# Designing an antibody Fv against a LytTR family regulator

The target is a LytTR family transcriptional regulator from Lacihabitans: MALKNLHIIRNIELDPEDILMFESDVNYSLIWLQNGRKLTVAKTLKQISEIVKDAPFVRVNRQVMLNAFHVKCLGDNTNKQTVELNNGVKITFSRRRAADAQNYIQKYLIN

The starting Fv, numbered sequentially along each chain, is: VH: DVQLQESGPGLVKPSQSLSLTCSVTGYSVSRYVNWSWIRQFPGNKLEWMGYIRLDGSKNFNPSLKSRFSITRDTSKNQFFLKLNSVTTEDTATYYCTRTDFYPGYRVFWGQGTSVTVSS VL: DIQLTQTTSSLSASLGDRVTISCRASQDVLFFLNWYQQKPDGTVKLLIYYADSLQSGVPSRFTASGSGRDYSLAISNLEQEDIATYFCQQRLGLPYTFGGGTKLEIK

Predicted starting complex, target first:
């Protein structure tokens, strides 16, 4: 399926390639750009997940849905419950989601 | 480093089709790239024409309507512009670009090729 | 379409000066604004992306800022190699659009 622009913000088509992750905050979400800038949108992660279902985003915990294309590495050693993004941010998987999210992300990693 | 070079005819007659080639050399580790055409009219005005992504998805400037297309040949590391039914208003310098989104945002430009549309 | 206006089409300055080039959008572009440098020979390179992020390999004397509709590029300690035309570009909305350019000359 070819990648399409995302209608998350009214009258705006965002390129999924620009988006590092989505972060929930109560009644709104933050869109993180690659350089760390954040845009606010009045949508929940559940609402966003329907909009981005055909793009490489995966929910990793209650608060974060990340772009698998921007993952630098998965945690190893003693902390297999983390993922590091291209900007150096580290996110902890929820226990319930860890296996599925790691398997999803693994498909996009370069070995 | 990534390098781009445009090639094609410098002169095209009105009502004909313009075809240009962008040849890409060099290495990049990016997993996400866009390949674009941008033209610069006399008087310096720049116009984004459109892009094709690595997965084949495309977005075009609506001002070009159905006249414009981009195709890609991954085996030759090339992508192509075709612009049908040209007029003198299509006289411009044509640039190809590559945008890399991983591991960081980068944009590479070709050197540009001058195209004149004249009878 | 989102229009970008660079009201100053030509700017003259001396070596070592600091100059500022402005770009105003017809609507909020949410930091999706790039700055490009076009040398007199026609070569173009990216200077700034996401409004204020400096591209790798670009001298730190280039800085940029802005939000909403108003963005600017600043060049400190002007050098001869900075003779160029500078363009802003928005990439929030399709079609992506450019400003009209600001030509920098050294007197």

All structures and binding outcomes here are computed predictions, not measurements.

## 1. Light position 31

Light F31, in CDR-L1, rests against target strand residues R37 and L39. Does changing F to G at position 31 improve predicted binding?

No, it is a large regression. G31 only grazes target N35 and R37, and heavy D55 loses target A2. The ring probably provides surface coverage that glycine cannot.

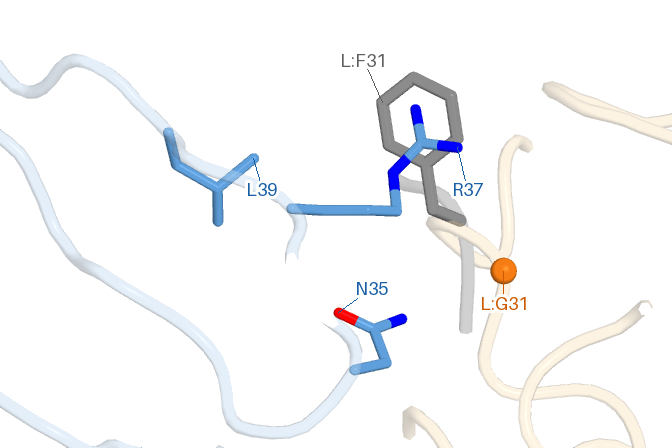
Light F (gray) to G (orange) at position 31, with target N35, R37 and L39 (blue). Dashes in these pictures mark polar contacts in a single prediction; the text counts only contacts that most of the models share.

## 2. Light position 92

Light L92, in CDR-L3, lies against target loop residue I12. With L to W at position 92, is the variant predicted to bind less or more avidly than the baseline?

Far less avidly, in the prediction. W92 cannot be placed with confidence, so contacts offer no explanation, though tryptophan may simply be too large.

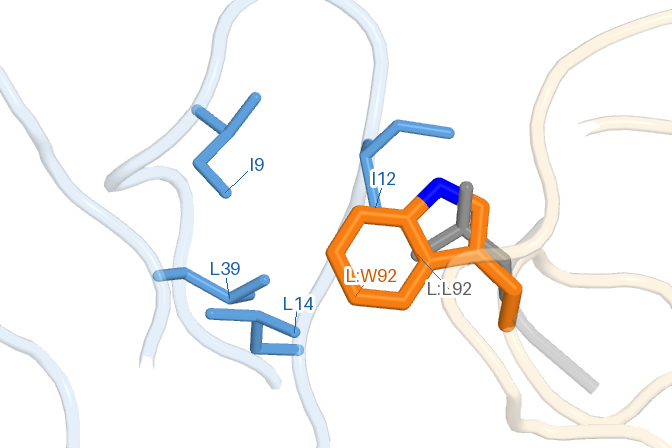
Light L to W at position 92, with target I9, I12, L14 and L39.

## 3. Light position 93

Light G93, also in CDR-L3, has no stable contact with the target. How is predicted binding affected by G to N at position 93?

Positively, and this variant becomes the baseline. N93 hydrogen-bonds to the backbone of target N11 and E13. Its amide probably anchors this loop by engaging exposed peptide groups.

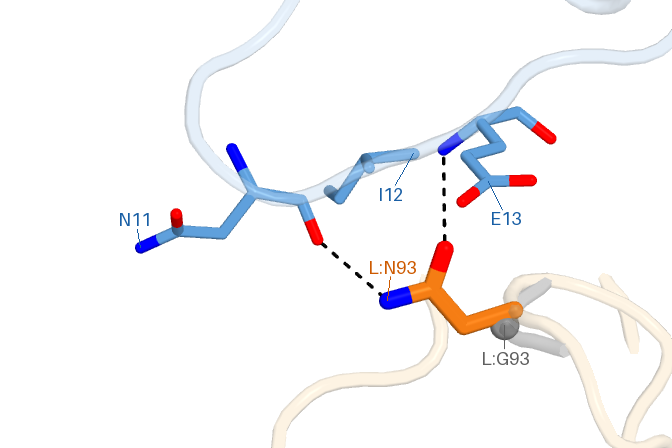
Light G to N at position 93, with target N11, I12 and E13.

## 4. Heavy position 57

Heavy S57, in CDR-H2, touches target A2 and hydrogen-bonds to the backbone of target L3. Is S to M at position 57 predicted to help, hurt or be neutral?

It hurts, so serine stays. M57 lies against target A2 and K4, but the hydrogen bond disappears. Nonpolar contact seems a poor substitute for a hydroxyl here.

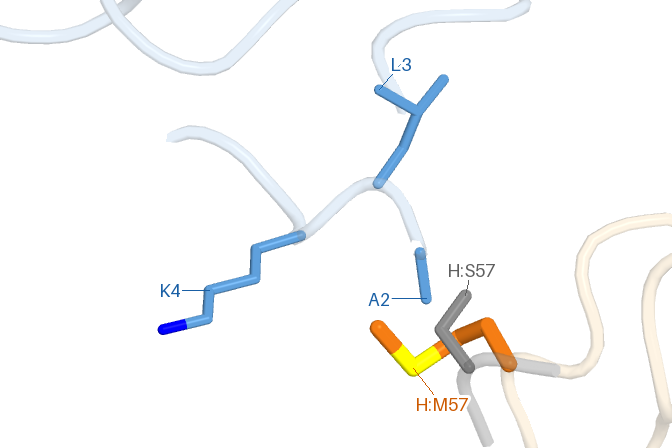
Heavy S to M at position 57, with target A2, L3 and K4.

## 5. Heavy position 102

Heavy Y102, in CDR-H3, leans on target N86 and I110. Going by predicted binding, should Y to T at position 102 be kept or tossed?

Kept, since predicted binding improves, making this the baseline. T102 meets target H70, while heavy Y32 gains target N67 and H70, and heavy R53 settles against target E17. The smaller side chain may let neighboring loops seat more closely.

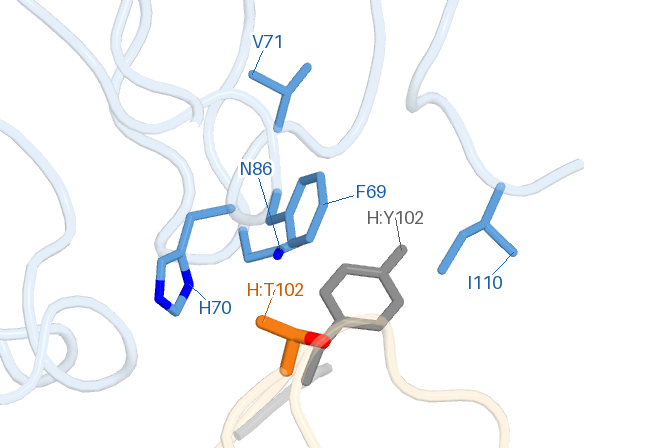
Heavy Y to T at position 102, with target H70, N86 and I110.

## 6. Heavy position 34

Heavy N34, in CDR-H1, hydrogen-bonds to target helix residue E17. With N to F at position 34, would one expect predicted binding to fall below the baseline's?

Yes, predicted binding is weaker, and asparagine stays. F34 presses against target D15 and E17 without that bond. Although light R91 gains a salt bridge and light Y96 a hydrogen bond to target D15, a bulky ring probably suits these carboxylates poorly.

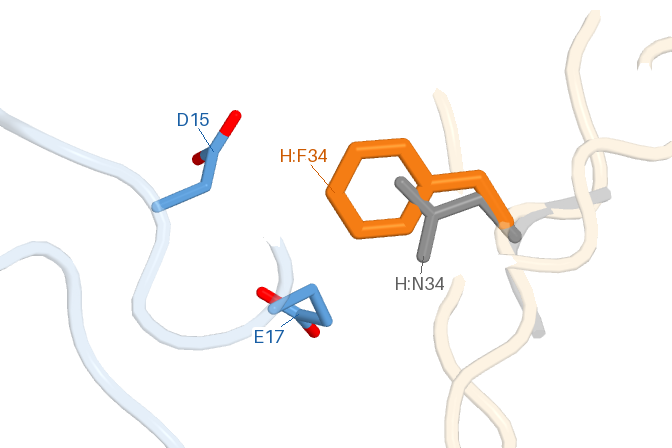
Heavy N to F at position 34, with target D15 and E17.

## 7. Heavy position 102

Heavy T102 sits against target H70. Is T to K at position 102 a predicted improvement?

No, it is a regression. K102 hydrogen-bonds to the backbone of target F69 and V71 and touches target N86. However, heavy V29, R31 and Y32 lose target I110, F69 and L3, respectively. Like tyrosine, lysine may be too large for CDR-H1 to seat well nearby.

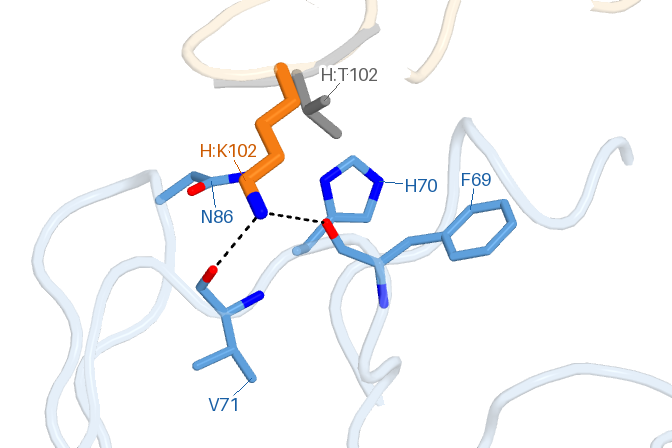
Heavy T to K at position 102, with target F69, H70, V71 and N86.

## 8. Light position 53

Light S53, in CDR-L2, hydrogen-bonds to target loop residue N35. Should S to L at position 53 give less or more avid binding in the prediction?

Less avid, as modelled, so the baseline stands. L53 still touches target N35 but cannot hydrogen-bond through its side chain, and heavy-chain contacts with target E17, D18 and N86 fall away. The target's amide apparently prefers a small polar partner.

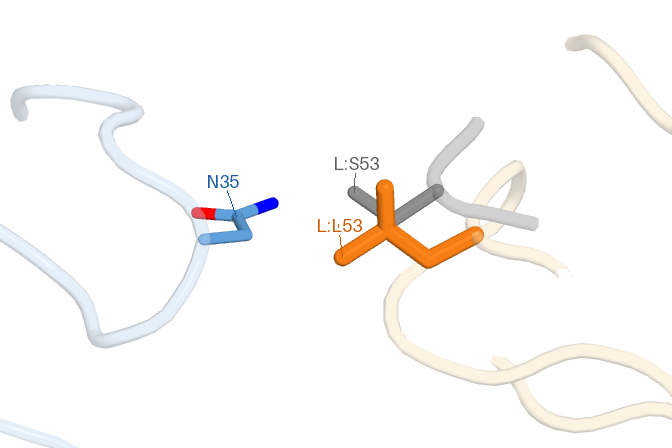
Light S to L at position 53, with target N35.

## 9. Heavy positions 32 and 104

Heavy Y32, in CDR-H1, contacts target L3, E17, N67, F69 and H70, hydrogen-bonding to N67. Heavy G104, in CDR-H3, merely brushes target Q34. How does predicted binding respond to Y to L at position 32 together with G to R at position 104?

Positively, and both changes enter the baseline. L32 retains target E17, F69 and H70, while R104 still only brushes target Q34. The contacts do not explain the gain, and neither change can be credited alone.

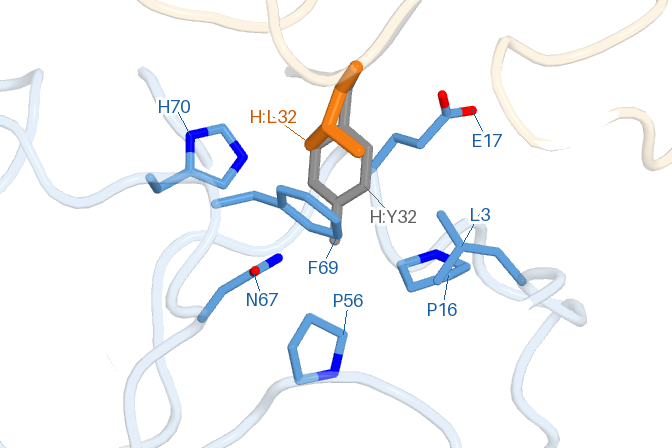
Heavy Y to L at position 32, with target L3, E17, N67, F69 and H70.

## 10. Light position 32

Light F32, in CDR-L1, covers target L14, D18 and L33. Does F to I at position 32 help, hurt or leave predicted binding alone?

It is roughly neutral, and phenylalanine stays. Of those partners, I32 keeps only L33, and heavy F101 loses target D18. Light L30 gains target L39, which may compensate.

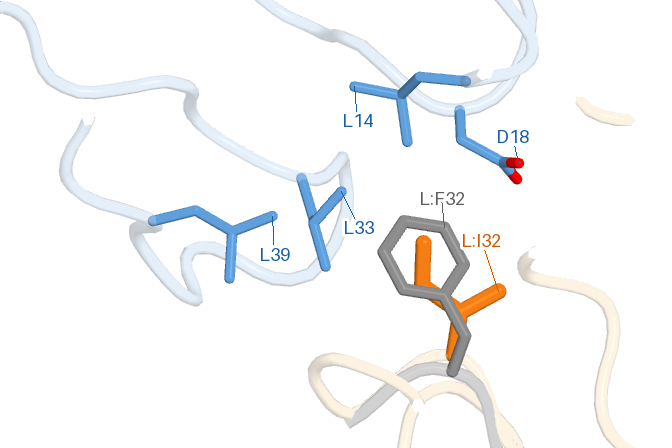
Light F to I at position 32, with target L14, D18, L33 and L39.

## 11. Heavy position 101

Heavy F101, in CDR-H3, lies across target E17 and D18, and makes a backbone hydrogen bond with target Q34. On predicted binding, is F to I at position 101 one to keep or toss?

Toss it, as predicted binding worsens sharply. I101 retains target E17 and the Q34 bond but loses target D18. Other heavy-chain contacts with target E17, H70 and I110 vanish, although heavy T102 gains hydrogen bonds to target H70 and N86. A flat ring probably fits this helix better than a branched side chain.

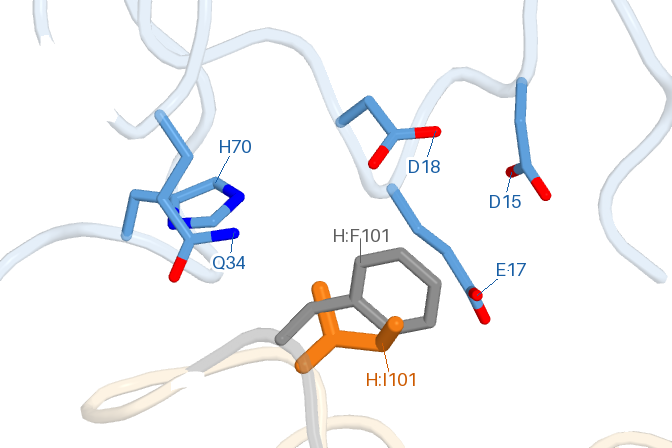
Heavy F to I at position 101, with target E17, D18 and Q34.

## 12. Heavy position 51 and light position 93

Heavy Y51, in CDR-H2, skims target N5 and D15, while light N93 bonds to the backbone of target N11 and E13. Would heavy Y to V at position 51 with light N to S at position 93 be predicted to bind less well than the baseline?

Yes, weaker binding is predicted, and neither is kept. Neither new residue contacts the target consistently, and heavy R31 loses its hydrogen bond to the backbone of target Y108. Losing the asparagine's bonds plausibly contributes, given variant 3, but the effects cannot be separated.

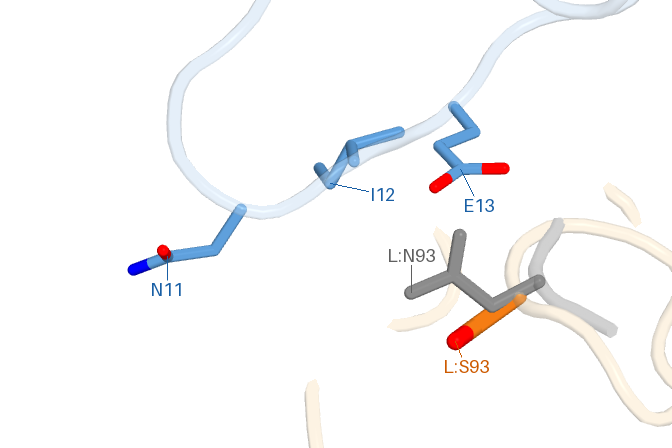
Light N to S at position 93, with target N11, I12 and E13.

## 13. Heavy position 105

Heavy Y105, in CDR-H3, makes a backbone hydrogen bond with target Q34. Does Y to R at position 105 improve predicted binding?

No, it is a step back. R105 forms a salt bridge with target D18, but the Q34 bond disappears and heavy F101 loses target D18. Light R91 already pairs with that carboxylate in the baseline, so another arginine may add little while disturbing the loop.

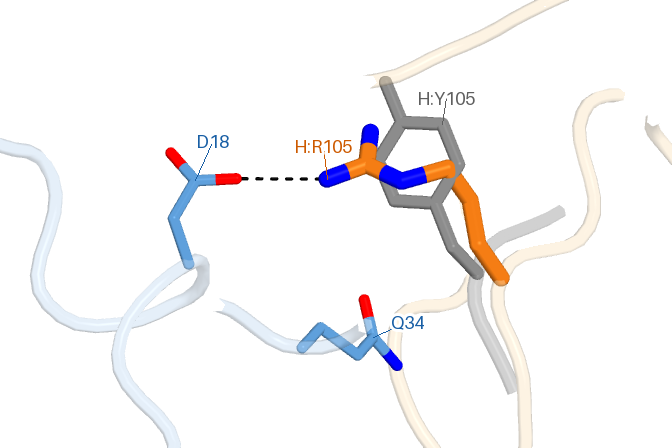
Heavy Y to R at position 105, with target D18 and Q34.

## 14. Heavy positions 32 and 101

Heavy L32 touches target E17, F69 and H70, while heavy F101 contacts target E17, D18 and Q34. With L to Y at position 32 and F to Y at position 101, is predicted binding less or more avid?

It is computed to be less avid, so both are dropped. Y32 regains target L3 and the hydrogen bond to target N67, and Y101 keeps the phenylalanine's partners. These contacts do not account for the decline, which could stem from either change.

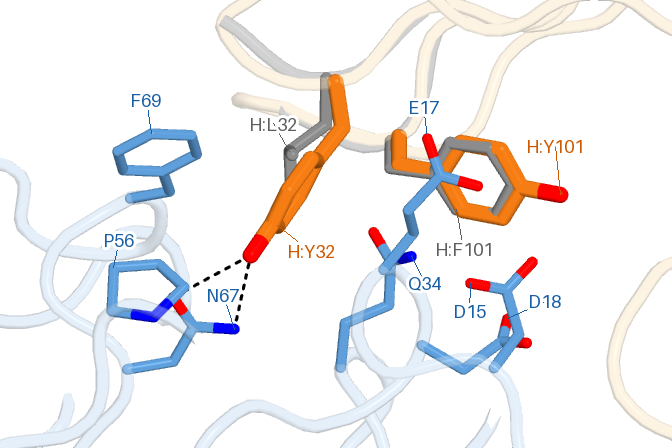
Heavy L to Y at position 32 and F to Y at position 101, with target E17, D18, Q34, N67 and F69.

## 15. Heavy position 34

Heavy N34 still hydrogen-bonds to target E17. What does N to Y at position 34 do to predicted binding?

It lowers it greatly, and asparagine stays. Y34 contacts and hydrogen-bonds to target D15 and E17, but heavy V29 loses target I110 and heavy L32 loses target H70. Since phenylalanine also fares worse here, bulk is the likelier problem than hydrogen bonding.

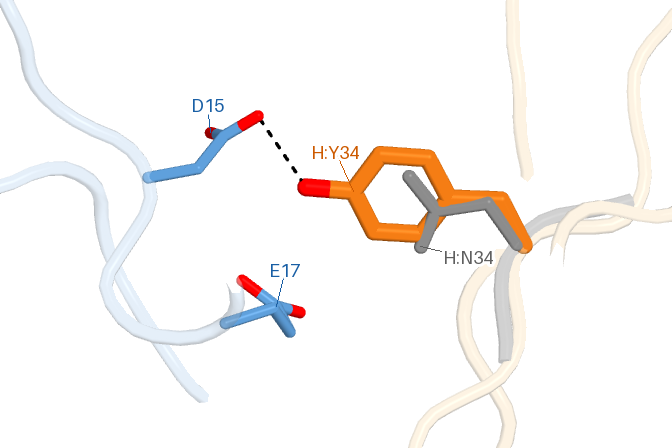
Heavy N to Y at position 34, with target D15 and E17.

## What the predictions favor

The best design is variant 9, with a confidently modelled interface and far better predicted binding than the start. It carries light G to N at position 93, and heavy Y to L at position 32, Y to T at position 102 and G to R at position 104.

Its sequence is: VH: DVQLQESGPGLVKPSQSLSLTCSVTGYSVSRLVNWSWIRQFPGNKLEWMGYIRLDGSKNFNPSLKSRFSITRDTSKNQFFLKLNSVTTEDTATYYCTRTDFTPRYRVFWGQGTSVTVSS VL: DIQLTQTTSSLSASLGDRVTISCRASQDVLFFLNWYQQKPDGTVKLLIYYADSLQSGVPSRFTASGSGRDYSLAISNLEQEDIATYFCQQRLNLPYTFGGGTKLEIK

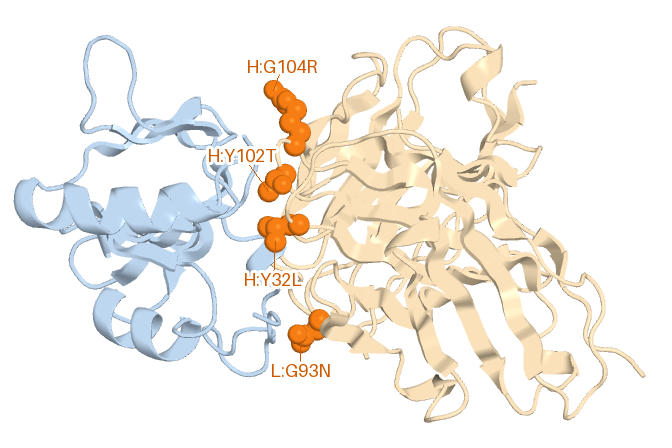
The final complex, with the target pale blue, the binder pale orange and changed side chains as orange spheres.

The modelled interface centers on acidic target D15, E17 and D18, which form salt bridges with heavy R53 and light R91. Here the predictions favor a small amide at heavy 34 and phenylalanine at heavy 101.

Around this center, they favor a hydrophobic side chain at light 31 against target R37, leucine at light 92 against target I12, and a compact residue at heavy 102 beside target H70. Light 32 accepts phenylalanine or isoleucine. Small polar residues suit the target's loops: asparagine at light 93 and serine at light 53 and heavy 57. Heavy L32 and R104 are supported only as a pair.

The predictions disfavor stripping the ring from light 31 or heavy 101, adding bulk at heavy 34, heavy 102 or light 92, and replacing those serines with nonpolar residues. They also caution against chasing a new salt bridge or hydrogen bond at the expense of neighboring contacts.